# Reshaping a minibinder against a fungal CoA-binding domain

Our target is a CoA-binding domain-containing protein from Pezizomycotina: METAIRTFFANPRFAVVGASSDTAKYGYKVFAWYLSHGLPVTGINPKTPTILEQQTVPGLDSLEAPSETSVSIITPPAITLKTVERAKELGIKVVWCQPGSENEEVLQFAKNNGITCIANGACVLVDGENGLKLAGRDWKL

We start from this 65-residue minibinder: GEEEEDEEEFERRFAVGLTALLYKRYKKRGFNIEEMLEAEEEYFDPEDMDLVKEILEELEAEDNQ

In silico complex, binder last:
């Protein structure tokens, strides 16, 4: 797990698939986590063009540098599978499935296609700061 | 509606997955359920803490079988 988290935070850019403007949802909390830590993050939401005063994009296809972007995913497993399939096509190398976002199909696809996949209940809200430390990154107060 | 129900189910899955991970970590450190609830407060809204408690109690009951 530490090697995968170090790889995740070694990229210069981040994206949150399932970002939400609803403060009660984990997609909001995860997106806010990246923003509050001063990390370059793109929120991905097909319906909501602005979240936390940041412009979002509707999908992974709109990322400027997908091969240099680490992706946090907060979506139901069927959607997560489609997301990881597209991530492979775009050259995204590492994803973090937030709790509840993966199933066995997602894990098997990532494994078969050389995508580093953090999963099994690991959550950026809990382990993200230690992950930044492991990757040698500072974060803002 | 159907979309609302799917979204509630997903938020529950998140809570179940996160709490199960933390339960294993805190139990290894010797925490009781009340200490686990206090430690998890920063990750969940107050309205979700009844659900978190239910999950922790179920996990502890399974361990005691």
């Amino acid at each position: 797990m530490e090697t995968a988290i170090r790889t995740f935070f070694a990229n210069p850019r981040f994206a949150v698939v399932g970002a939400s403007s609803d403060t009660a949802k984990y997609g909001y909390k995860v997106f806010a986590w990246y923003l509050s830590h001063g990390l370059p993050v793109t929120g991905i939401n097909p319906k909501t063009p602005t979240i936390l005063e940041q412009q979002t994009v509707p999908g992974l296809d709109s990322l400027e540098a997908p091969s240099e972007t680490s992706v946090s995913i907060i979506t139901p497993p069927a959607i997560t599978l489609k997301t990881v399939e597209r991530a492979k096509e775009l050259g995204i190398k590492v994803v973090w499935c937030q709790p509840g976002s993966e199933n066995e199909e997602v894990l098997q696809f990532a494994k078969n296609n050389g995508i580093t996949c953090i999963a099994n209940g690991a959550c950026v809200l809990v382990d993200g700061e230690n992950g930044l430390k492991l990757a040698g990154r500072d974060w803002k107060l | 509606g159907e979309e609302e129900e799917d979204e509630e189910e997903f938020e529950r899955r998140f809570a179940v997955g996160l709490t199960a991970l933390l339960y294993k970590r805190y139990k290894k450190r010797g925490f009781n359920i009340e200490e686990m609830l206090e430690a998890e407060e920063e990750y969940f809204d107050p309205e979700d803490m009844d659900l978190v408690k239910e999950i922790l109690e179920e996990l502890e009951a399974e361990d005691n079988q």

The target site combines loop residues 23–25, 74–76, 98–102 and 121–123 with helical residues Y26, K29, V30, P77 and 125–127. The binder lays its first helix across this surface, with further contacts from helix 2 and the following loop. Every structure and binding effect here is inferred by computation, not observed.

At each step, we mutate the binder and compare it with the baseline, our best design so far. Mutated residues are always the binder's, and the partners they touch are the target's.

## Step 1: F10→V, F14→W, Y43→L

We begin with three aromatics. F10 rests on I74, T75, P76 and G100; F14 on Y26, I74, P99 and C123; and Y43, in helix 2, on L125 and V126.

The modelled interaction gets much weaker, with no reliable placement from which to read new contacts. Shrinking two side chains while enlarging another probably spoils the fit.

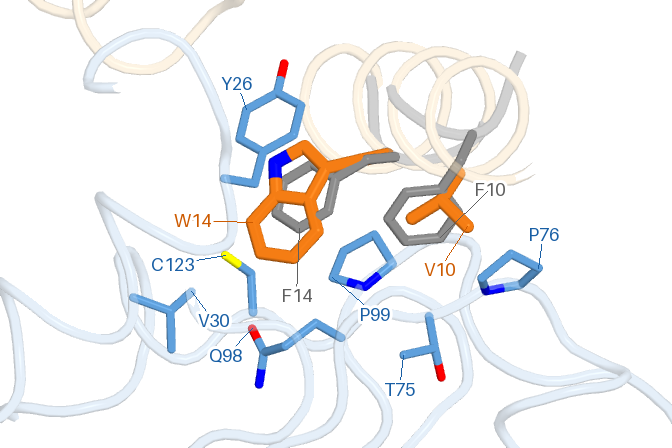
F14→W and F10→V near target Y26, P76 and P99, with old side chains gray, new ones orange and target residues blue. These views use one predicted model apiece and draw its polar contacts as dashes; the text goes by what most predictions agree on, which may be fewer bonds.

## Step 2: F14→W, E47→D

Now the mutation at F14, between Y26 and P99, is paired with one at E47, a helix 3 residue without a lasting partner.

This variant is expected to be a weaker binder, and its position is uncertain. The bulkier tryptophan is the likelier cause, though E47→D could affect the helix.

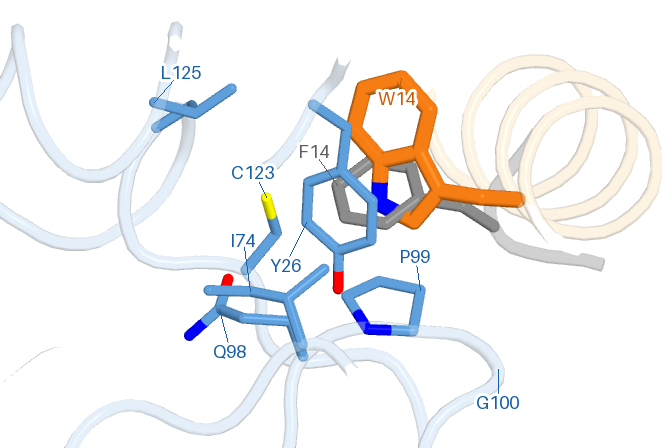
F14→W among target Y26, I74, P99 and C123.

## Step 3: E11→Y, F14→L

E11, in helix 1, lies against K25 and Y26 and hydrogen-bonds to the Y26 backbone. F14 meets Y26 too.

Here the modelled interaction weakens sharply, and no dependable arrangement emerges. Leucine lacks the flat ring face, and tyrosine may be too large for the backbone contact.

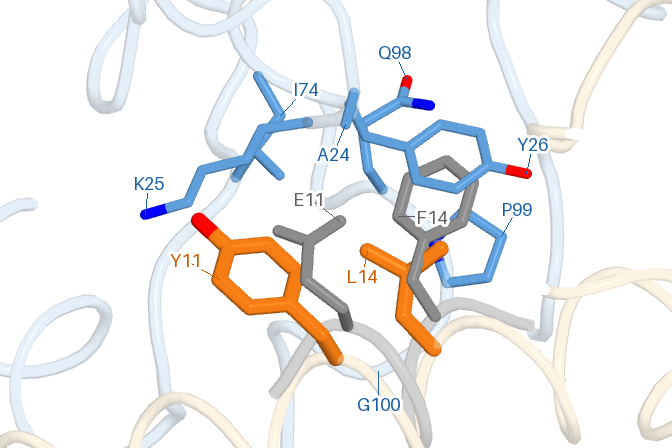
F14→L and E11→Y beside target K25, Y26 and P99.

## Step 4: F14→M, L21→F, Y43→E

Along helix 1, F14 covers P99 and C123, and L21 touches G121. Y43 leans on L125 and V126.

We get a weaker predicted binder that cannot be placed with confidence. Flexible methionine may replace a ring poorly, and glutamate brings charge to a nonpolar patch.

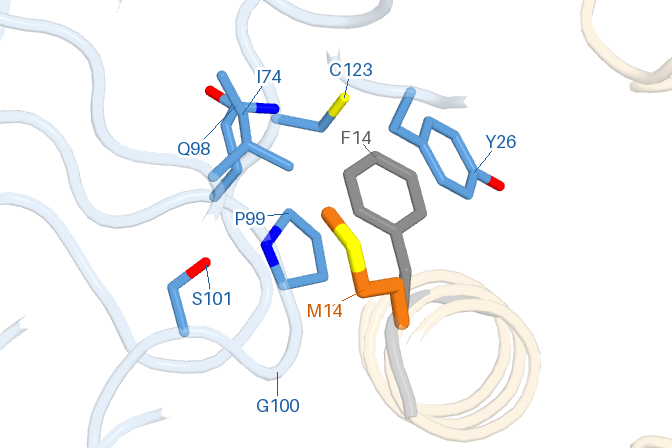
F14→M near target Y26, I74 and P99.

## Step 5: E11→W, R13→Y

E11 holds the Y26 backbone, while R13, also in helix 1, packs against P77 and hydrogen-bonds to the G100 backbone.

The modelled interaction gets weaker, leaving the geometry unresolved. Large rings may struggle to reproduce the hydrogen bonds of slender polar side chains.

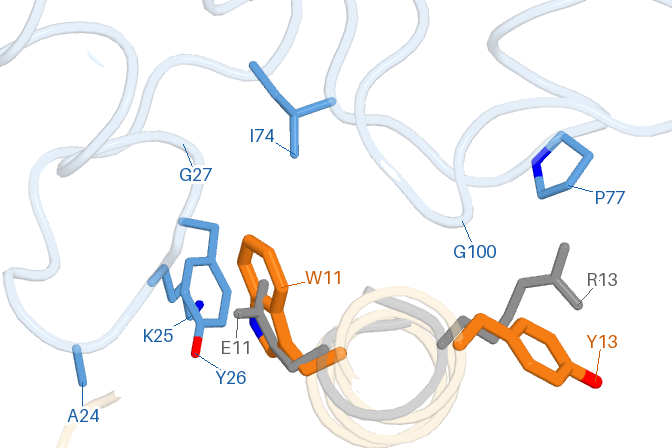
E11→W and R13→Y with target K25, Y26, P77 and G100.

## Step 6: L18→I, L22→I, E47→D

Further down helix 1, L18 touches P99 and C123, and L22 touches V126. E47 has no regular partner.

A weaker binder is expected, with no trustworthy pose. Isoleucine branches closer to the backbone than leucine, which may shorten its reach at these positions.

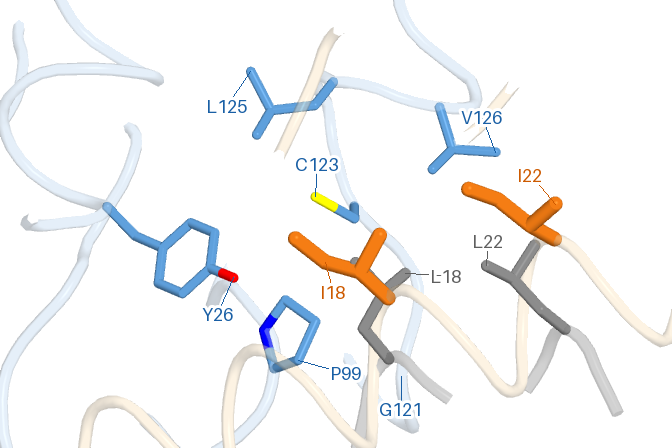
L18→I and L22→I facing target P99, C123 and V126.

## Step 7: F10→W, L21→D, R25→F, D45→A

F10 sits on the I74–P76 loop and L21 on G121. R25, in helix 1, forms a salt bridge with D127, and loop residue D45 forms another with K29.

The modelled interaction becomes far weaker, and the binder finds no clear seat. Both bridging charges disappear and an acid replaces a packing residue, so there are several possible causes.

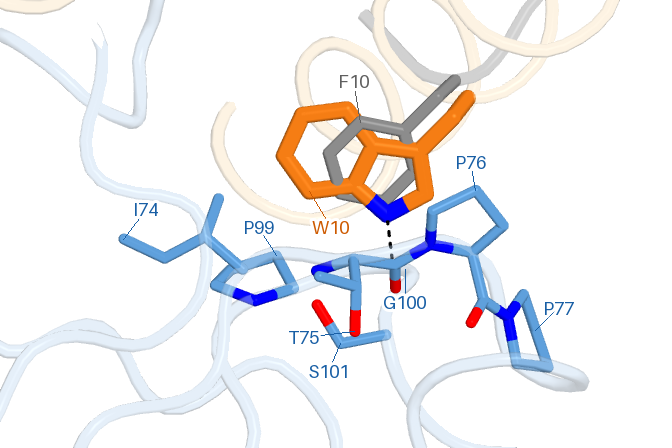
F10→W by target I74, T75, P76 and G100.

## Step 8: E7→D, E11→W, L18→I

All three lie in helix 1: E7 pairs with the charge of K25, E11 contacts K25 and Y26, and L18 meets P99 and C123.

We expect a weaker binder, and its placement is doubtful. Aspartate preserves the charge, so suspicion falls more on the other two mutations, both seen in earlier setbacks.

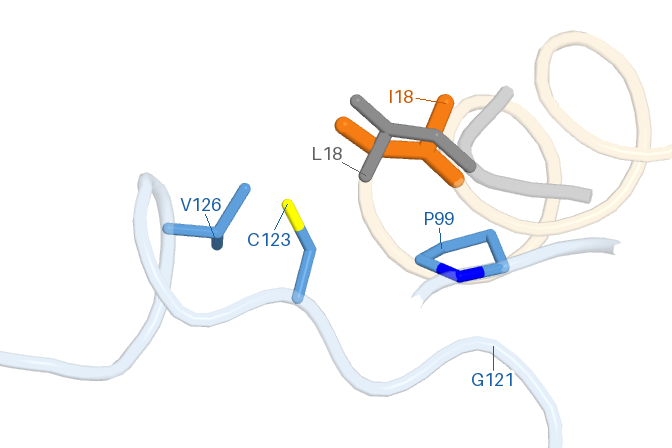
L18→I near target P99, G121 and C123.

## Step 9: E7→Q, E11→R, L18→F, D48→P

Again we alter E7 and E11, beside K25, and L18, beside C123. We add D48, in helix 3, which only grazes Y26.

The modelled interaction is much weaker, without a convincing pose. Glutamine cannot form the salt bridge, arginine may repel K25, and proline could disturb helix 3.

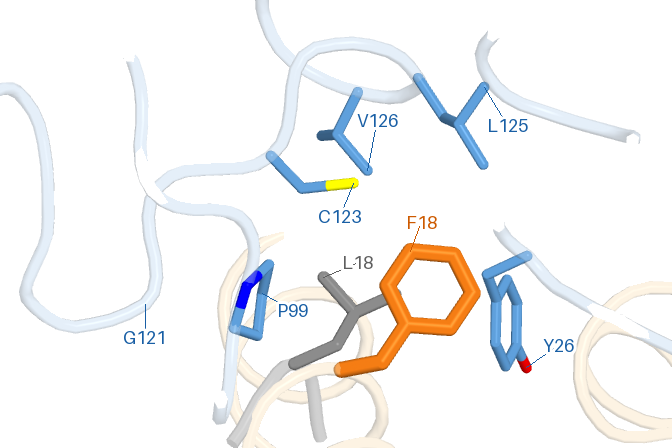
L18→F amid target Y26, P99, C123 and V126.

## Step 10: E11→Y, R13→Y

Consider once more the residues that bond to the target's backbone, E11 at Y26 and R13 at G100.

The double tyrosine is expected to be a weaker binder, and its contacts cannot be trusted. As in step 5, rings seem ill suited to at least one of these positions.

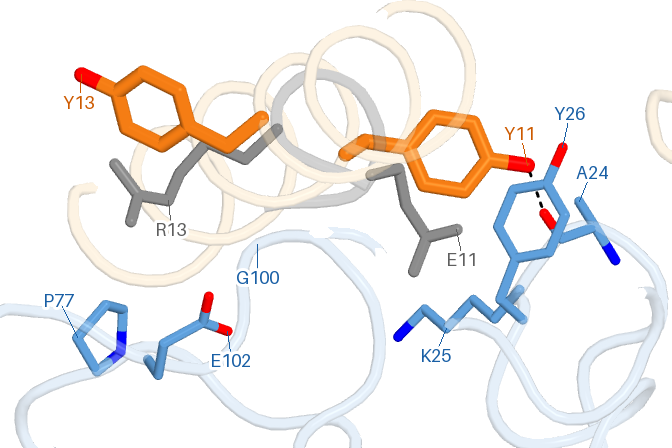
E11→Y and R13→Y near target Y26, P77 and G100.

## Step 11: A15→G, F44→Y, D48→V

These three surround Y26. A15 in helix 1 and D48 brush it, while loop residue F44 packs against it.

Our modelled interaction gets far weaker, and the pose is unreliable. Such modest contacts hardly explain that, though glycine and valine could both destabilize their helices.

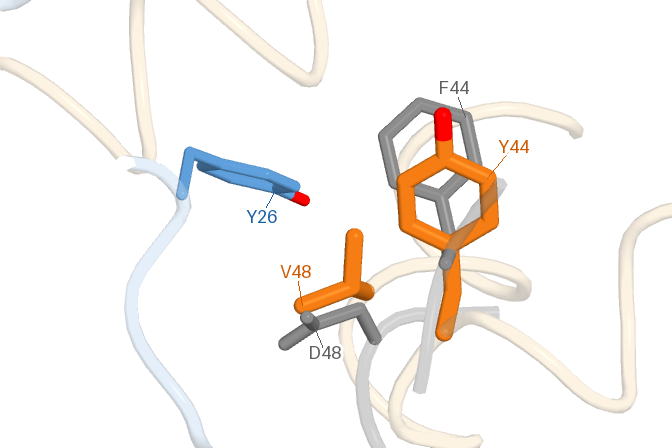
F44→Y and D48→V beside target Y26, with the variant overlaid on the baseline's pose.

## Step 12: F10→I, E11→I, R13→Y, F14→M

This cluster in helix 1 spans the site: F10 touches the I74–P76 loop, E11 touches K25 and Y26, R13 touches P77, and F14 reaches from Y26 to C123.

The result is a much weaker predicted binder with no settled orientation. Replacing two rings and two hydrogen-bonding side chains probably removes too much complementarity.

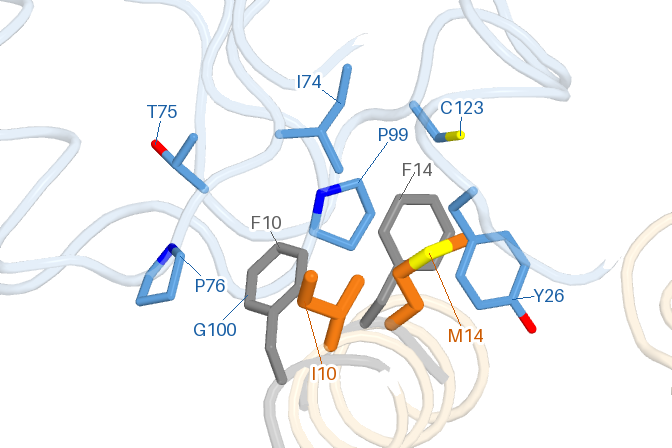
F10→I and F14→M near target Y26, I74 and P99, superimposed on the baseline's pose.

## Step 13: G1→S, E11→Q, D45→A

G1, at the binder's tip, has no stable contact. E11 bonds to the Y26 backbone, and D45 pairs with K29.

The modelled interaction gets stronger, and all three mutations enter the baseline. Q11 hydrogen-bonds to the A24 backbone and packs on Y26. A45 gives up the salt bridge but bonds to Y26 through its own backbone, while S1 stays free. Unlike the earlier replacements at 11, glutamine keeps glutamate's shape and polarity, which may be what this spot needs, though we cannot credit it alone.

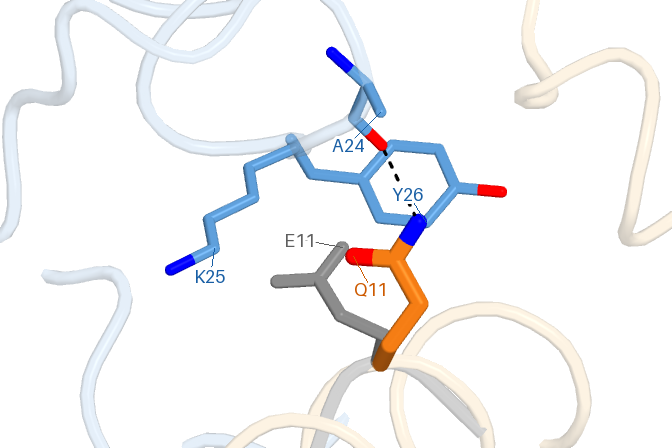
E11→Q next to target A24, K25 and Y26.

## Step 14: E7→I, A45→G

In our new baseline, E7 still pairs with K25, and the A45 backbone bonds to Y26.

This pair is expected to be a far weaker binder, with no credible pose. Isoleucine cannot pair with lysine's charge, and glycine, although able to make the backbone bond, may loosen the loop.

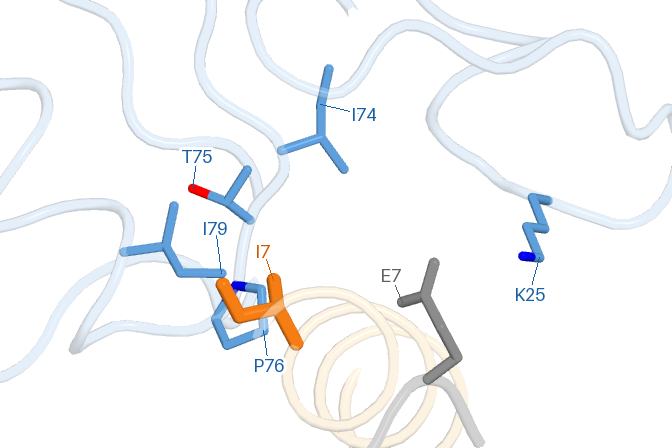
E7→I near target K25 and I74, with the variant laid onto the baseline's pose.

## Step 15: E7→D, A15→L, L21→I

Back in helix 1, E7 bridges to K25, A15 skims Y26, and L21 touches only G121.

We obtain a stronger predicted binder, which becomes the baseline. D7 keeps the salt bridge and also packs on K25. I21 spreads across G121, A122, C123 and V126, while L15 still only skims Y26. Elsewhere, Q11 trades its A24 bond and Y26 packing for a Y26 backbone bond and K25 packing; F14 picks up I74, and L18 loses P99. The compact, branched I21 plausibly fits its loop well, but the three mutations share the gain.

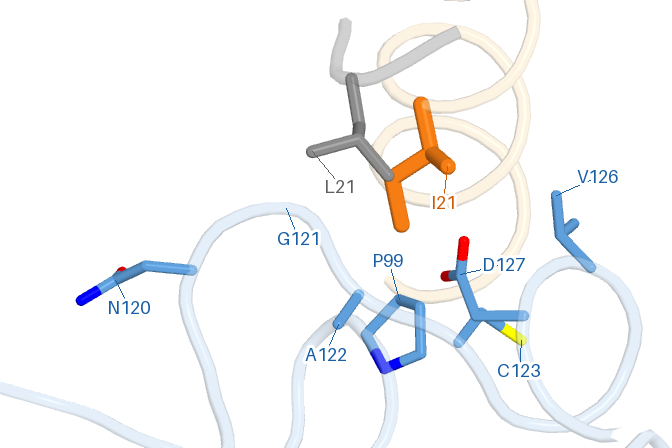
L21→I against target G121, A122, C123 and V126.

## Step 16: E3→Q, F10→Y, R25→E, Y43→I

E3, early in helix 1, glances off the target's K47, and F10 lies on the I74–P76 loop. R25 pairs with D127, packs on V126 and bonds to its backbone. Y43 covers L125 and V126.

The modelled interaction weakens greatly, and the placement becomes uncertain. Putting an acid opposite D127 is an obvious suspect, although the two altered rings may also matter.

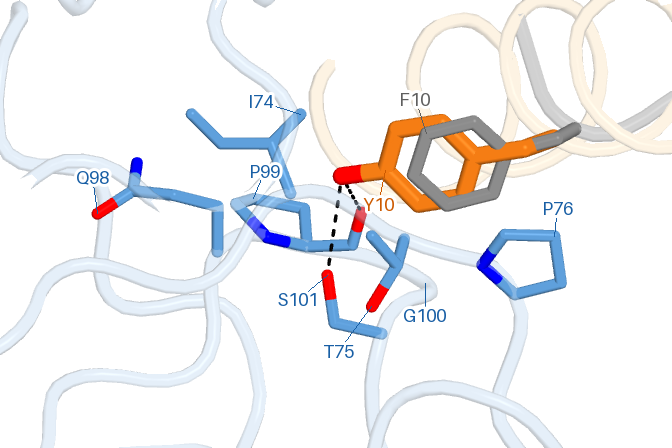
F10→Y near target I74, T75, P76 and G100.

## Step 17: R13→E, F14→L, I21→R, F44→I

R13 now just packs on P77, and F14 contacts Y26, I74, Q98, P99 and C123. I21 covers G121–C123 and V126, while F44 hardly reaches Y26.

Expect a much weaker binder here, with no well-defined complex. Removing the central ring and placing a charge at 21 probably undermine the nonpolar packing.

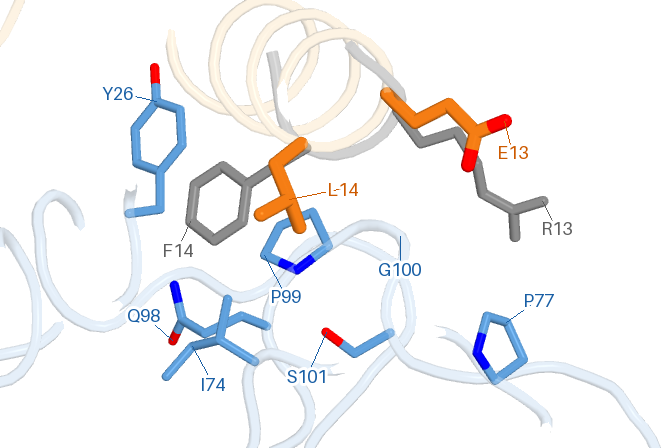
F14→L and R13→E by target Y26, P77 and P99.

## Step 18: E3→A, F44→H

Both residues make only faint contacts, E3 with the target's K47 and F44 with Y26.

The modelled interaction gets stronger, so we carry both mutations forward. A3 has no steady partner, but H44 hydrogen-bonds to Y26. Histidine's compact polar ring may offer a bonding geometry that tyrosine and isoleucine do not, although A3 could also help by stabilizing its helix.

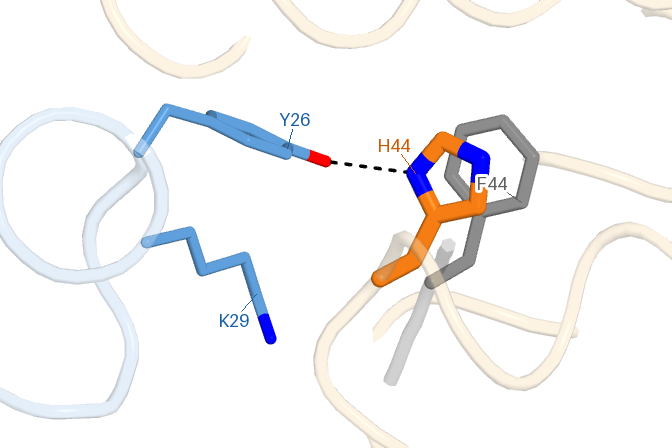
F44→H with target Y26 and K29.

## Step 19: E5→I, L37→A, E40→A, D48→R

E5 in helix 1, and L37 and E40 in helix 2, make no sustained contact. D48 barely reaches Y26.

This variant is expected to be a stronger binder, and it becomes the baseline. R48 hydrogen-bonds to the A24 backbone and packs on Y26, as H44 now does too. The other three stay off the target. Arginine's reach, which aspartate, proline and valine lack, is a likely explanation, though indirect effects of the others remain possible.

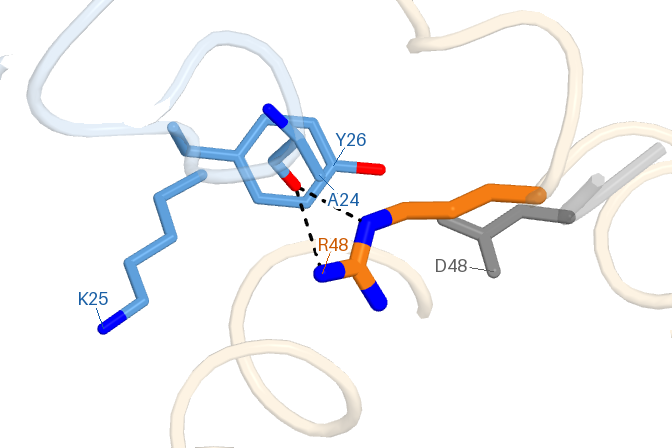
D48→R alongside target A24, K25 and Y26.

## What this target wants from a binder

Our best design combines the mutations from steps 13, 15, 18 and 19: SEAEIDDEEFQRRFLVGLTAILYKRYKKRGFNIEEMAEAAEEYHAPERMDLVKEILEELEAEDNQ

It is expected to be a far stronger binder than the start, and its interface is predicted with confidence.

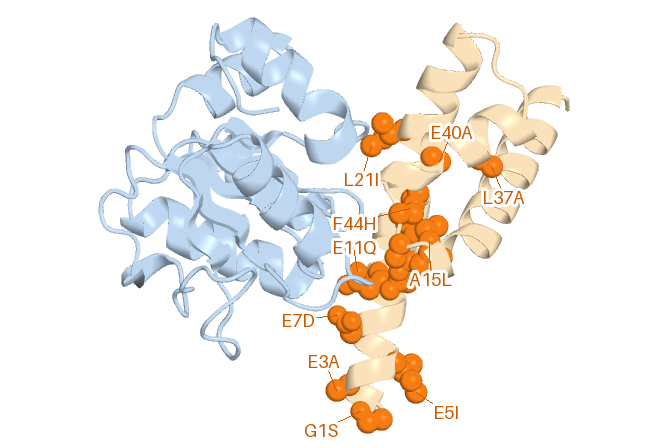
The final complex, with the target pale blue, the binder pale orange and side chains that differ from the start as orange spheres.

The predictions favor a nonpolar stripe along the binder's first helix: F10 on the target's I74–P76 loop, F14 between Y26 and P99, L18 on C123, I21 on G121–C123, and L22 on V126. The binder's Y43 extends this packing to L125 and V126.

At the edges, they favor complementary charges, with an acid at binder position 7 for the target's K25 and arginine at 25 for D127. The starting salt bridge to K29 appears dispensable.

Around the target's Y26, they favor mixing packing with hydrogen bonds. The binder's L15, L18, H44 and R48 lie against it, H44 bonds to it, Q11 bonds to its backbone, and small A45 and long R48 reach nearby A24.

The predictions argue against replacing F10, F14 or Y43, putting rings at 11 or 13, placing charge at 21, or removing the charges at 7 and 25. Because mutations always came in groups, these are patterns across designs rather than verdicts on single residues.